Tuning a nanobody against a cyanovirin-N domain protein

The target is a cyanovirin-N domain-containing protein from Hypholoma sublateritium, possibly a single domain of it: MQLTTTFIAVFATAFAAFRGAEAQGFGVTCTNPVLSGSILTATCGNGHGGQTNSALDLNACVGLSGGNLVCQSNGDFLAHGCTGCSLIDVVISCDCPGFTFITLDECVTNDFGLLTCS

The starting binder is a nanobody of 121 residues: QVQLQESGGGVVGPGGSLRLACAFSGRISSRLIIAWFRQTPGEERDFVAAISWRNGQTSYGDFVEGRFTITRDNAKNTVNLQMNFLKPEDTADYYCAAMQRLGPGERYPYWGQGTQVTVSS

Residues are numbered sequentially along each chain, with no antibody numbering scheme. Every structure and every effect on binding here is a computed estimate, and none has been measured.

The site is built mostly from the target's strands. They present the hydrophobic side chains of Ile88, Val91, Phe99 and Phe101, with Asp89 and Val90 in a loop and Asp105 and Glu106 in a helix.

In the starting model, the binder's CDR1 sets Ile33 against Ile88 and Val91, while Arg31 lies on Val90 and Thr103 and pairs with Asp105. Ser52, Arg54 and Gln57 of CDR2 gather around the target's Asp89. Binder residues Met99 and Pro109 of CDR3, along with framework Phe37, cover the target's two phenylalanines. Each mutant is made from, and compared with, the best design so far, which we call the template.

What does G105N do in the binder's CDR3?

Prediction: The mutant underperforms in silico. Gly105 has no lasting contact with the target, and with asparagine there the model finds no reliable binding arrangement. Glycine allows backbone shapes that other residues resist, so the loop may be affected, but the contacts offer no explanation.

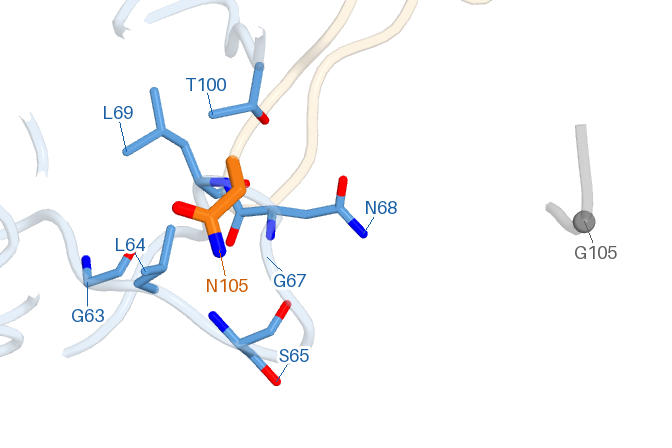
G105N overlaid on the template's pose near target Leu64, Asn68 and Thr100, with the old side chain in gray, the new one in orange and target residues in blue. Dashes in these pictures mark polar contacts in a single prediction; the text counts only contacts that most of the models share.

How does S52Y fare in CDR2?

Prediction: The modelled interaction gets weaker. The binder's Ser52 sits against the target's Asp89 and hydrogen-bonds to it, whereas the tyrosine mutant has no trustworthy placement. Tyrosine also has a hydroxyl, but carries it at the end of a large ring, probably too far out for this close partner.

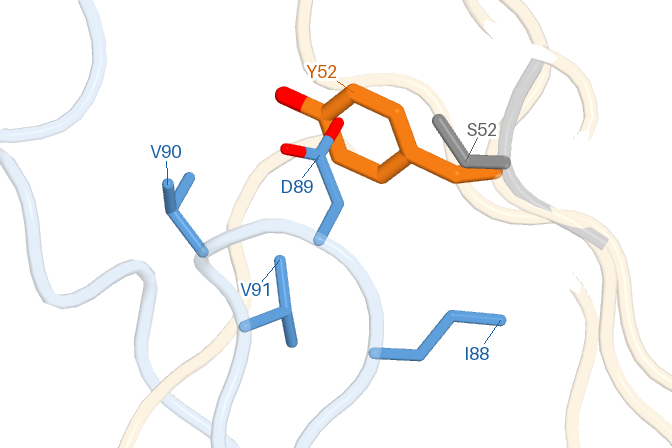
S52Y overlaid on the template's pose, with target Ile88, Asp89, Val90 and Val91.

What about S52N at the same position?

Prediction: Predicted binding is reduced, and the docking is uncertain. Asparagine can donate a hydrogen bond to a carboxylate, but its amide is longer and wider than serine's hydroxyl. It may not fit the space beside the target's Asp89.

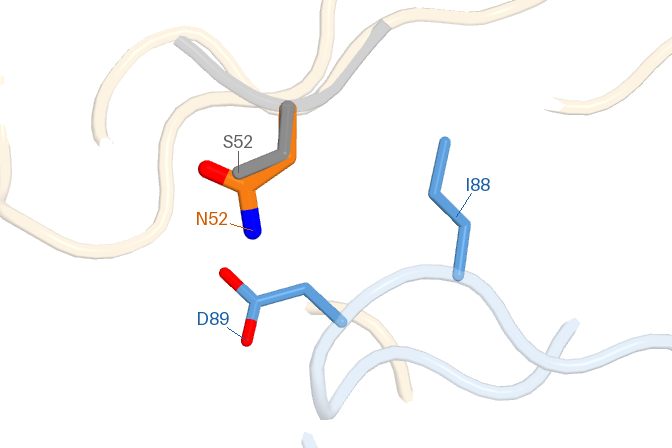
S52N overlaid on the template's pose, beside target Ile88 and Asp89.

What happens with Q100P in CDR3?

Prediction: This mutant is predicted to bind worse. The binder's Gln100 only grazes the target's Phe101, yet proline leaves the complex poorly defined. Proline restricts the backbone and removes its amide hydrogen, which could disturb the neighboring contact residues, Met99 and Arg101 of the binder.

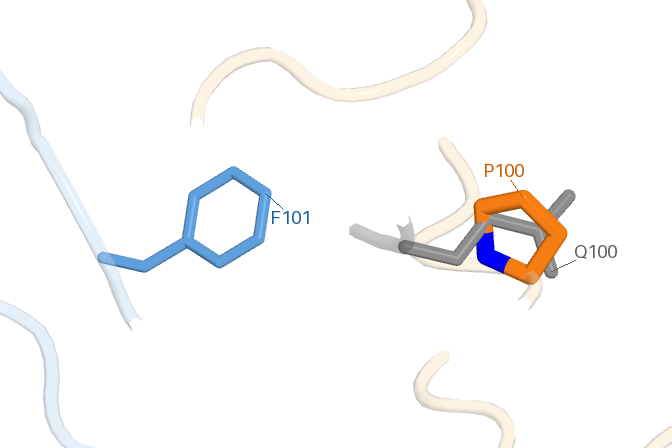
Q100P next to the target's Phe101.

How does the binder respond to M99E?

Prediction: It underperforms the template in silico. The binder's Met99 rests on the target's Phe99 and Phe101, and no convincing complex forms with glutamate. Burying a carboxylate against aromatic rings means stripping away its water with little in return, a likely reason for the loss.

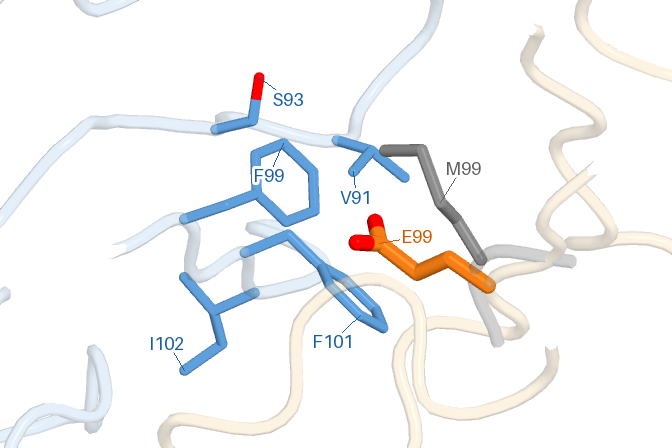
M99E overlaid on the template's pose, among target Val91, Phe99 and Phe101.

What is the effect of I33Y in CDR1?

Prediction: Predicted binding drops. The binder's Ile33 makes a compact hydrophobic contact with the target's Ile88 and Val91, while the tyrosine version cannot be placed with confidence. A long, flat ring with a polar tip seems a poor match for these branched side chains.

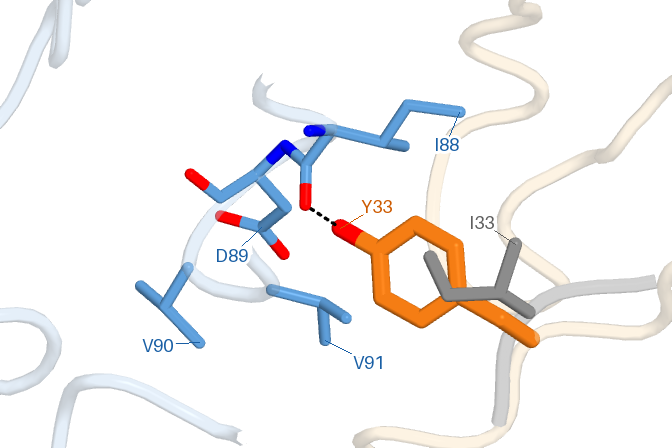
I33Y with target Ile88, Asp89, Val90 and Val91.

Back in CDR3, what does M99Q do?

Prediction: The modelled interaction weakens, and the binder's position becomes doubtful. Glutamine is uncharged and about as long as methionine. Taken with the glutamate result, this suggests that polarity itself is unwelcome against the target's Phe99 and Phe101.

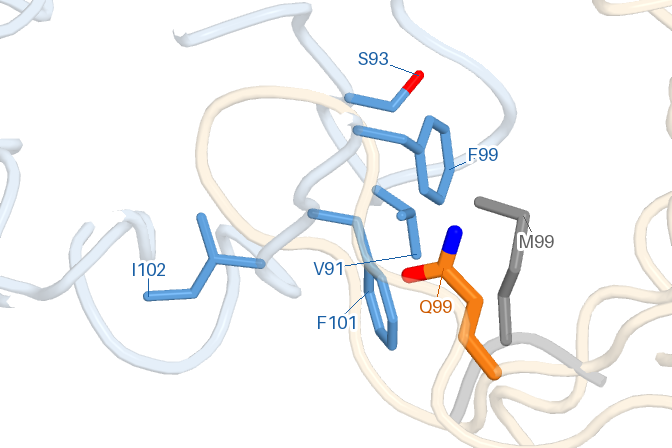
M99Q overlaid on the template's pose, facing target Val91, Phe99 and Phe101.

How does S52T compare with the template?

Prediction: It is predicted to bind worse, with no dependable docking. Threonine keeps the hydroxyl that serine offers the target's Asp89 and adds just a methyl group. Since tyrosine and asparagine also lose out, binder position 52 appears to have room only for a very small side chain.

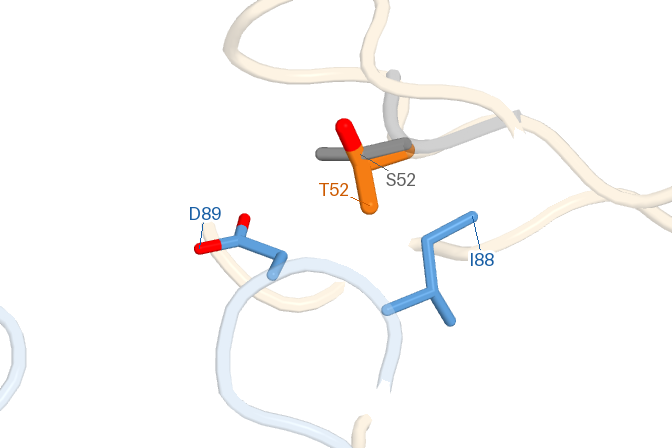
S52T overlaid on the template's pose, next to target Ile88 and Asp89.

What comes of I51R, one residue earlier in CDR2?

Prediction: The mutant underperforms in silico and has no settled binding mode. The binder's Ile51 only brushes the target's Ile88, so lost contact explains little. This position usually points into a nanobody's body, where a charged arginine could unsettle the support for CDR2.

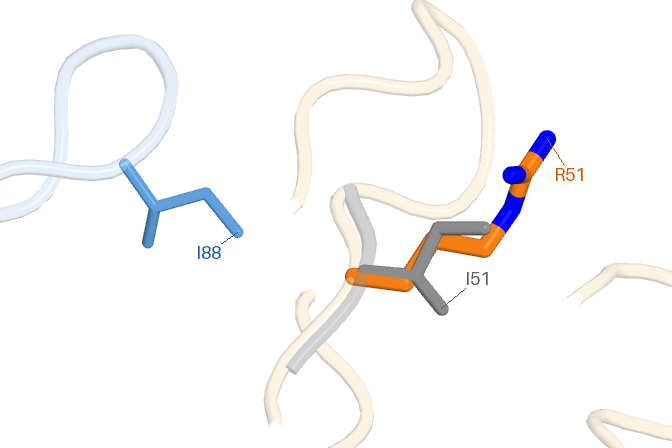
I51R overlaid on the template's pose, near target Ile88.

What if I33A and I51P are made together?

Prediction: Predicted binding is reduced, and the model is unsure where the binder sits. Alanine removes most of the side chain that meets the target's Ile88 and Val91. Proline, replacing a residue with only marginal contact to Ile88, could distort the strand entering CDR2. Either mutation, or both, may be responsible.

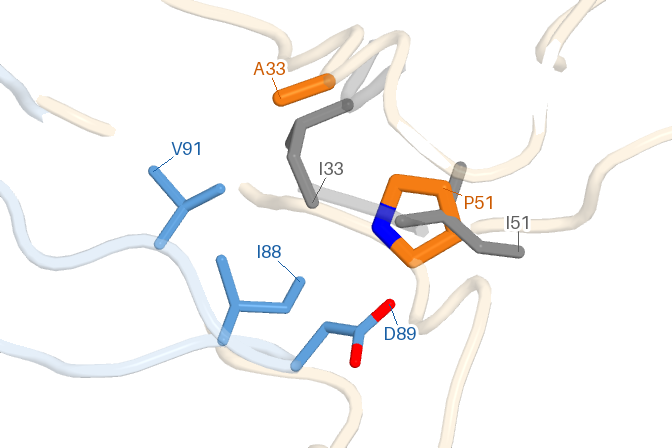
I33A and I51P overlaid on the template's pose, with target Ile88, Asp89 and Val91.

How does the CDR3 pair M99L and R107H fare?

Prediction: The double mutant outperforms the template in silico. The binder's Leu99 lies on the target's Phe99 and Phe101 as methionine did, keeping that contact hydrophobic with a less flexible side chain. Arg107 had no stable partner, whereas the new His107 leans on the target's Asn68. Both changes make chemical sense, but neither is tested alone, so the credit cannot be assigned. Both are carried into the new template.

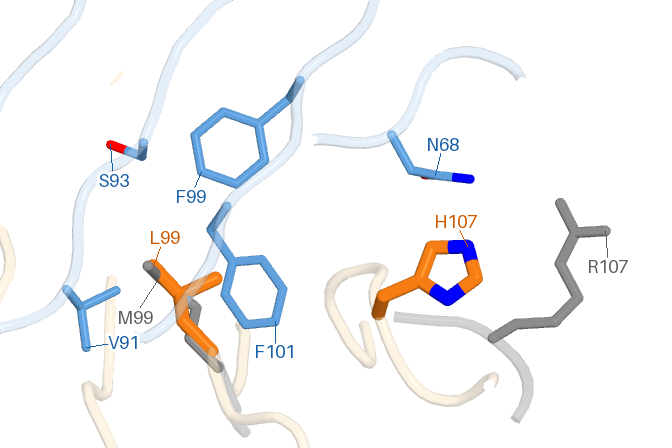
M99L and R107H with target Asn68, Phe99 and Phe101.

What does L99A do to this template?

Prediction: The modelled interaction gets much weaker. The binder's Leu99 reaches both Phe99 and Phe101 of the target, and with alanine no credible complex emerges. A methyl group is nonpolar but presumably too short to fill the space over the rings.

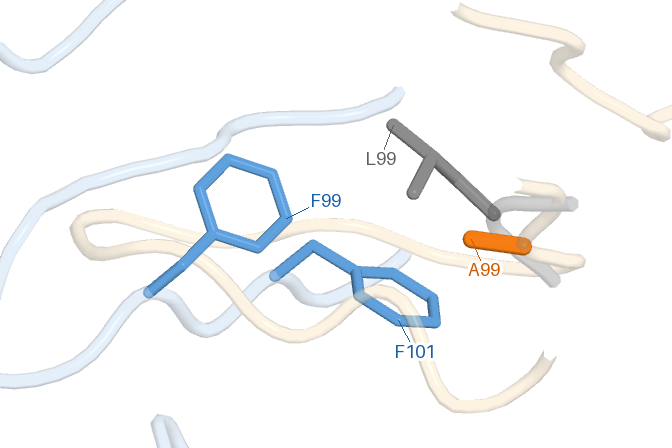
L99A overlaid on the template's pose, opposite target Phe99 and Phe101.

What is the result of R54K in CDR2?

Prediction: Predicted binding falls sharply, and the placement becomes unreliable. The binder's Arg54 forms a salt bridge with the target's Asp89. Lysine retains the positive charge, so the difference may lie in arginine's reach and its flat guanidinium group, which can engage both oxygens of a carboxylate.

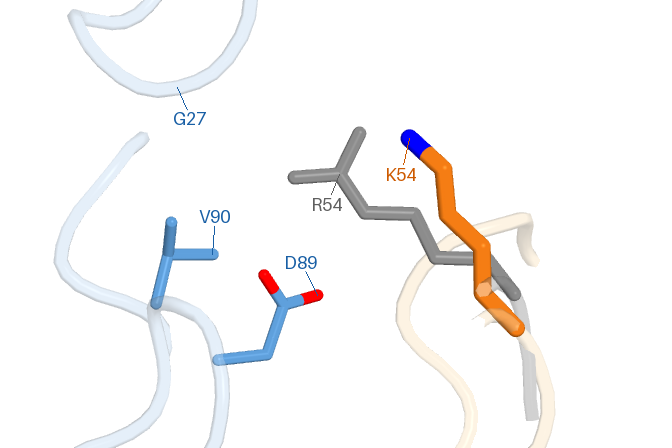
R54K with target Gly27, Asp89 and Val90.

How does L99W fare?

Prediction: It is predicted to bind far worse. Leucine's contact with the target's Phe99 and Phe101 gives way to an ill-defined complex. Tryptophan can stack with aromatic rings, but here it is probably too bulky. The substitutions at binder position 99 together point to a medium-sized, nonpolar side chain.

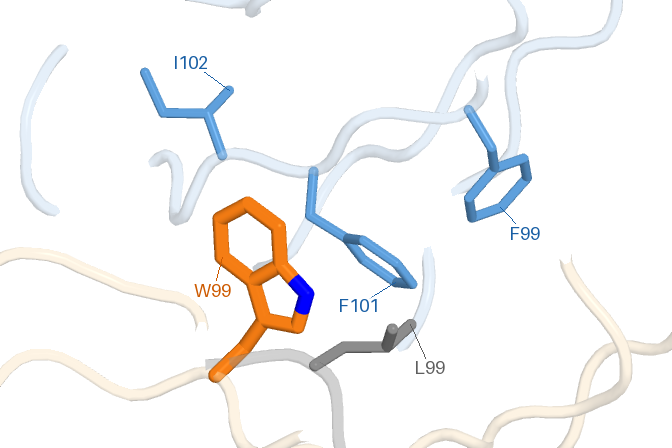
L99W with target Phe99, Phe101 and Ile102.

What happens with R101V in CDR3?

Prediction: Predicted binding is essentially unchanged. In the template, the binder's Arg101 forms a salt bridge with the target's Glu106. Valine instead touches Thr103, and the whole binder shifts.

The binder's Arg31 gains a salt bridge to Asp89, its Phe47 meets Phe99, and its Ser59 hydrogen-bonds to Ser86. In exchange, its Arg31 leaves Thr103, its Ser52 loses the hydrogen bond to Asp89, and its Leu99 comes off the target's Phe99. The gains and losses seem to cancel, and the template keeps Arg101.

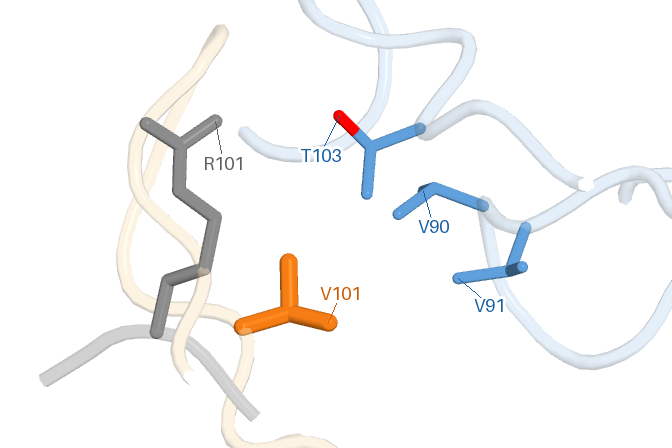
R101V near target Val90, Val91 and Thr103, with the template overlaid on the mutant's pose.

What does G105N do with Leu99 and His107 now in the binder?

Prediction: This time predicted binding is improved, and the mutation joins the template. Neither glycine nor asparagine holds a contact with the target, so the contacts do not explain the gain. The same mutation underperformed in the starting design, which suggests that its effect depends on the rest of CDR3, perhaps through loop shape.

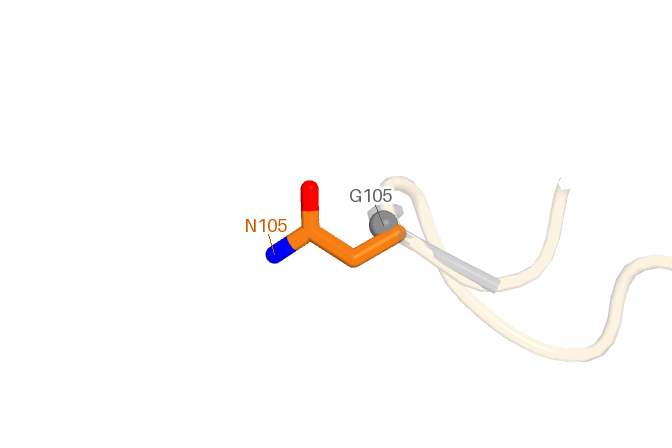
G105N, with no target residue close enough to be drawn.

What is the effect of Y108T in CDR3?

Prediction: The mutant outperforms the template in silico by a wide margin and is kept. The binder's Tyr108 makes only glancing contact with the target's Asn68 and Phe101, and Thr108 is similarly light on Phe99 and Phe101. So small a change in contacts cannot account for the result. Removing the large ring may let the binder's neighboring His107 and Pro109 settle closer to the target.

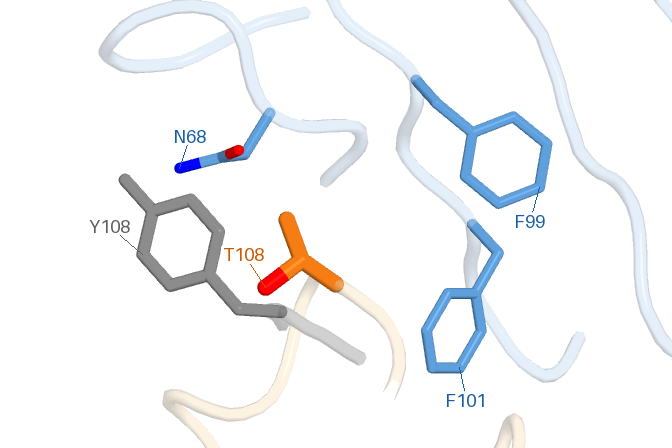
Y108T with target Asn68, Phe99 and Phe101.

The best design overall carries M99L, G105N, R107H and Y108T, all in CDR3. It is predicted to bind far better than the starting nanobody, and its interface is modelled with confidence.

Its sequence is: QVQLQESGGGVVGPGGSLRLACAFSGRISSRLIIAWFRQTPGEERDFVAAISWRNGQTSYGDFVEGRFTITRDNAKNTVNLQMNFLKPEDTADYYCAALQRLGPNEHTPYWGQGTQVTVSS

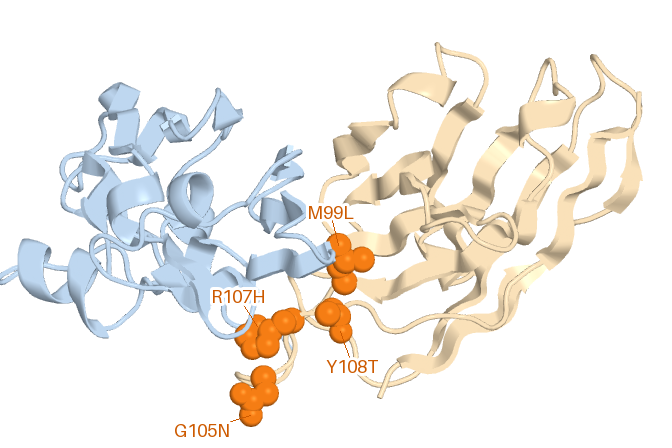
The final complex, with the target in pale blue, the binder in pale orange and the side chains that differ from the start as orange spheres.

So what does this target want from a binder? The predictions favor close hydrophobic cover for its strands. Over the target's Phe99 and Phe101, that means a medium-sized nonpolar residue such as leucine at binder position 99, supported by Pro109 and Phe37. Over Ile88 and Val91, they favor the binder's Ile33.

The target's acidic residues call for precisely placed partners. Asp89 is served by the binder's small Ser52, by Arg54 and, through its backbone, by Gln57. The binder's Arg31 pairs with Asp105 and its Arg101 with Glu106, although valine at binder position 101 does about as well in a shifted pose.

In the favored CDR3, His107 rests on the target's Asn68, and its backbone hydrogen-bonds to the target's Thr100 and the backbone of Phe101. Threonine is strongly preferred to tyrosine at binder position 108, while Asn105 helps only in the already altered loop.

In the binder, the predictions argue against polar, tiny or very bulky residues at 99, anything larger than serine at 52, lysine at 54, tyrosine at 33, arginine at 51 and proline at 100.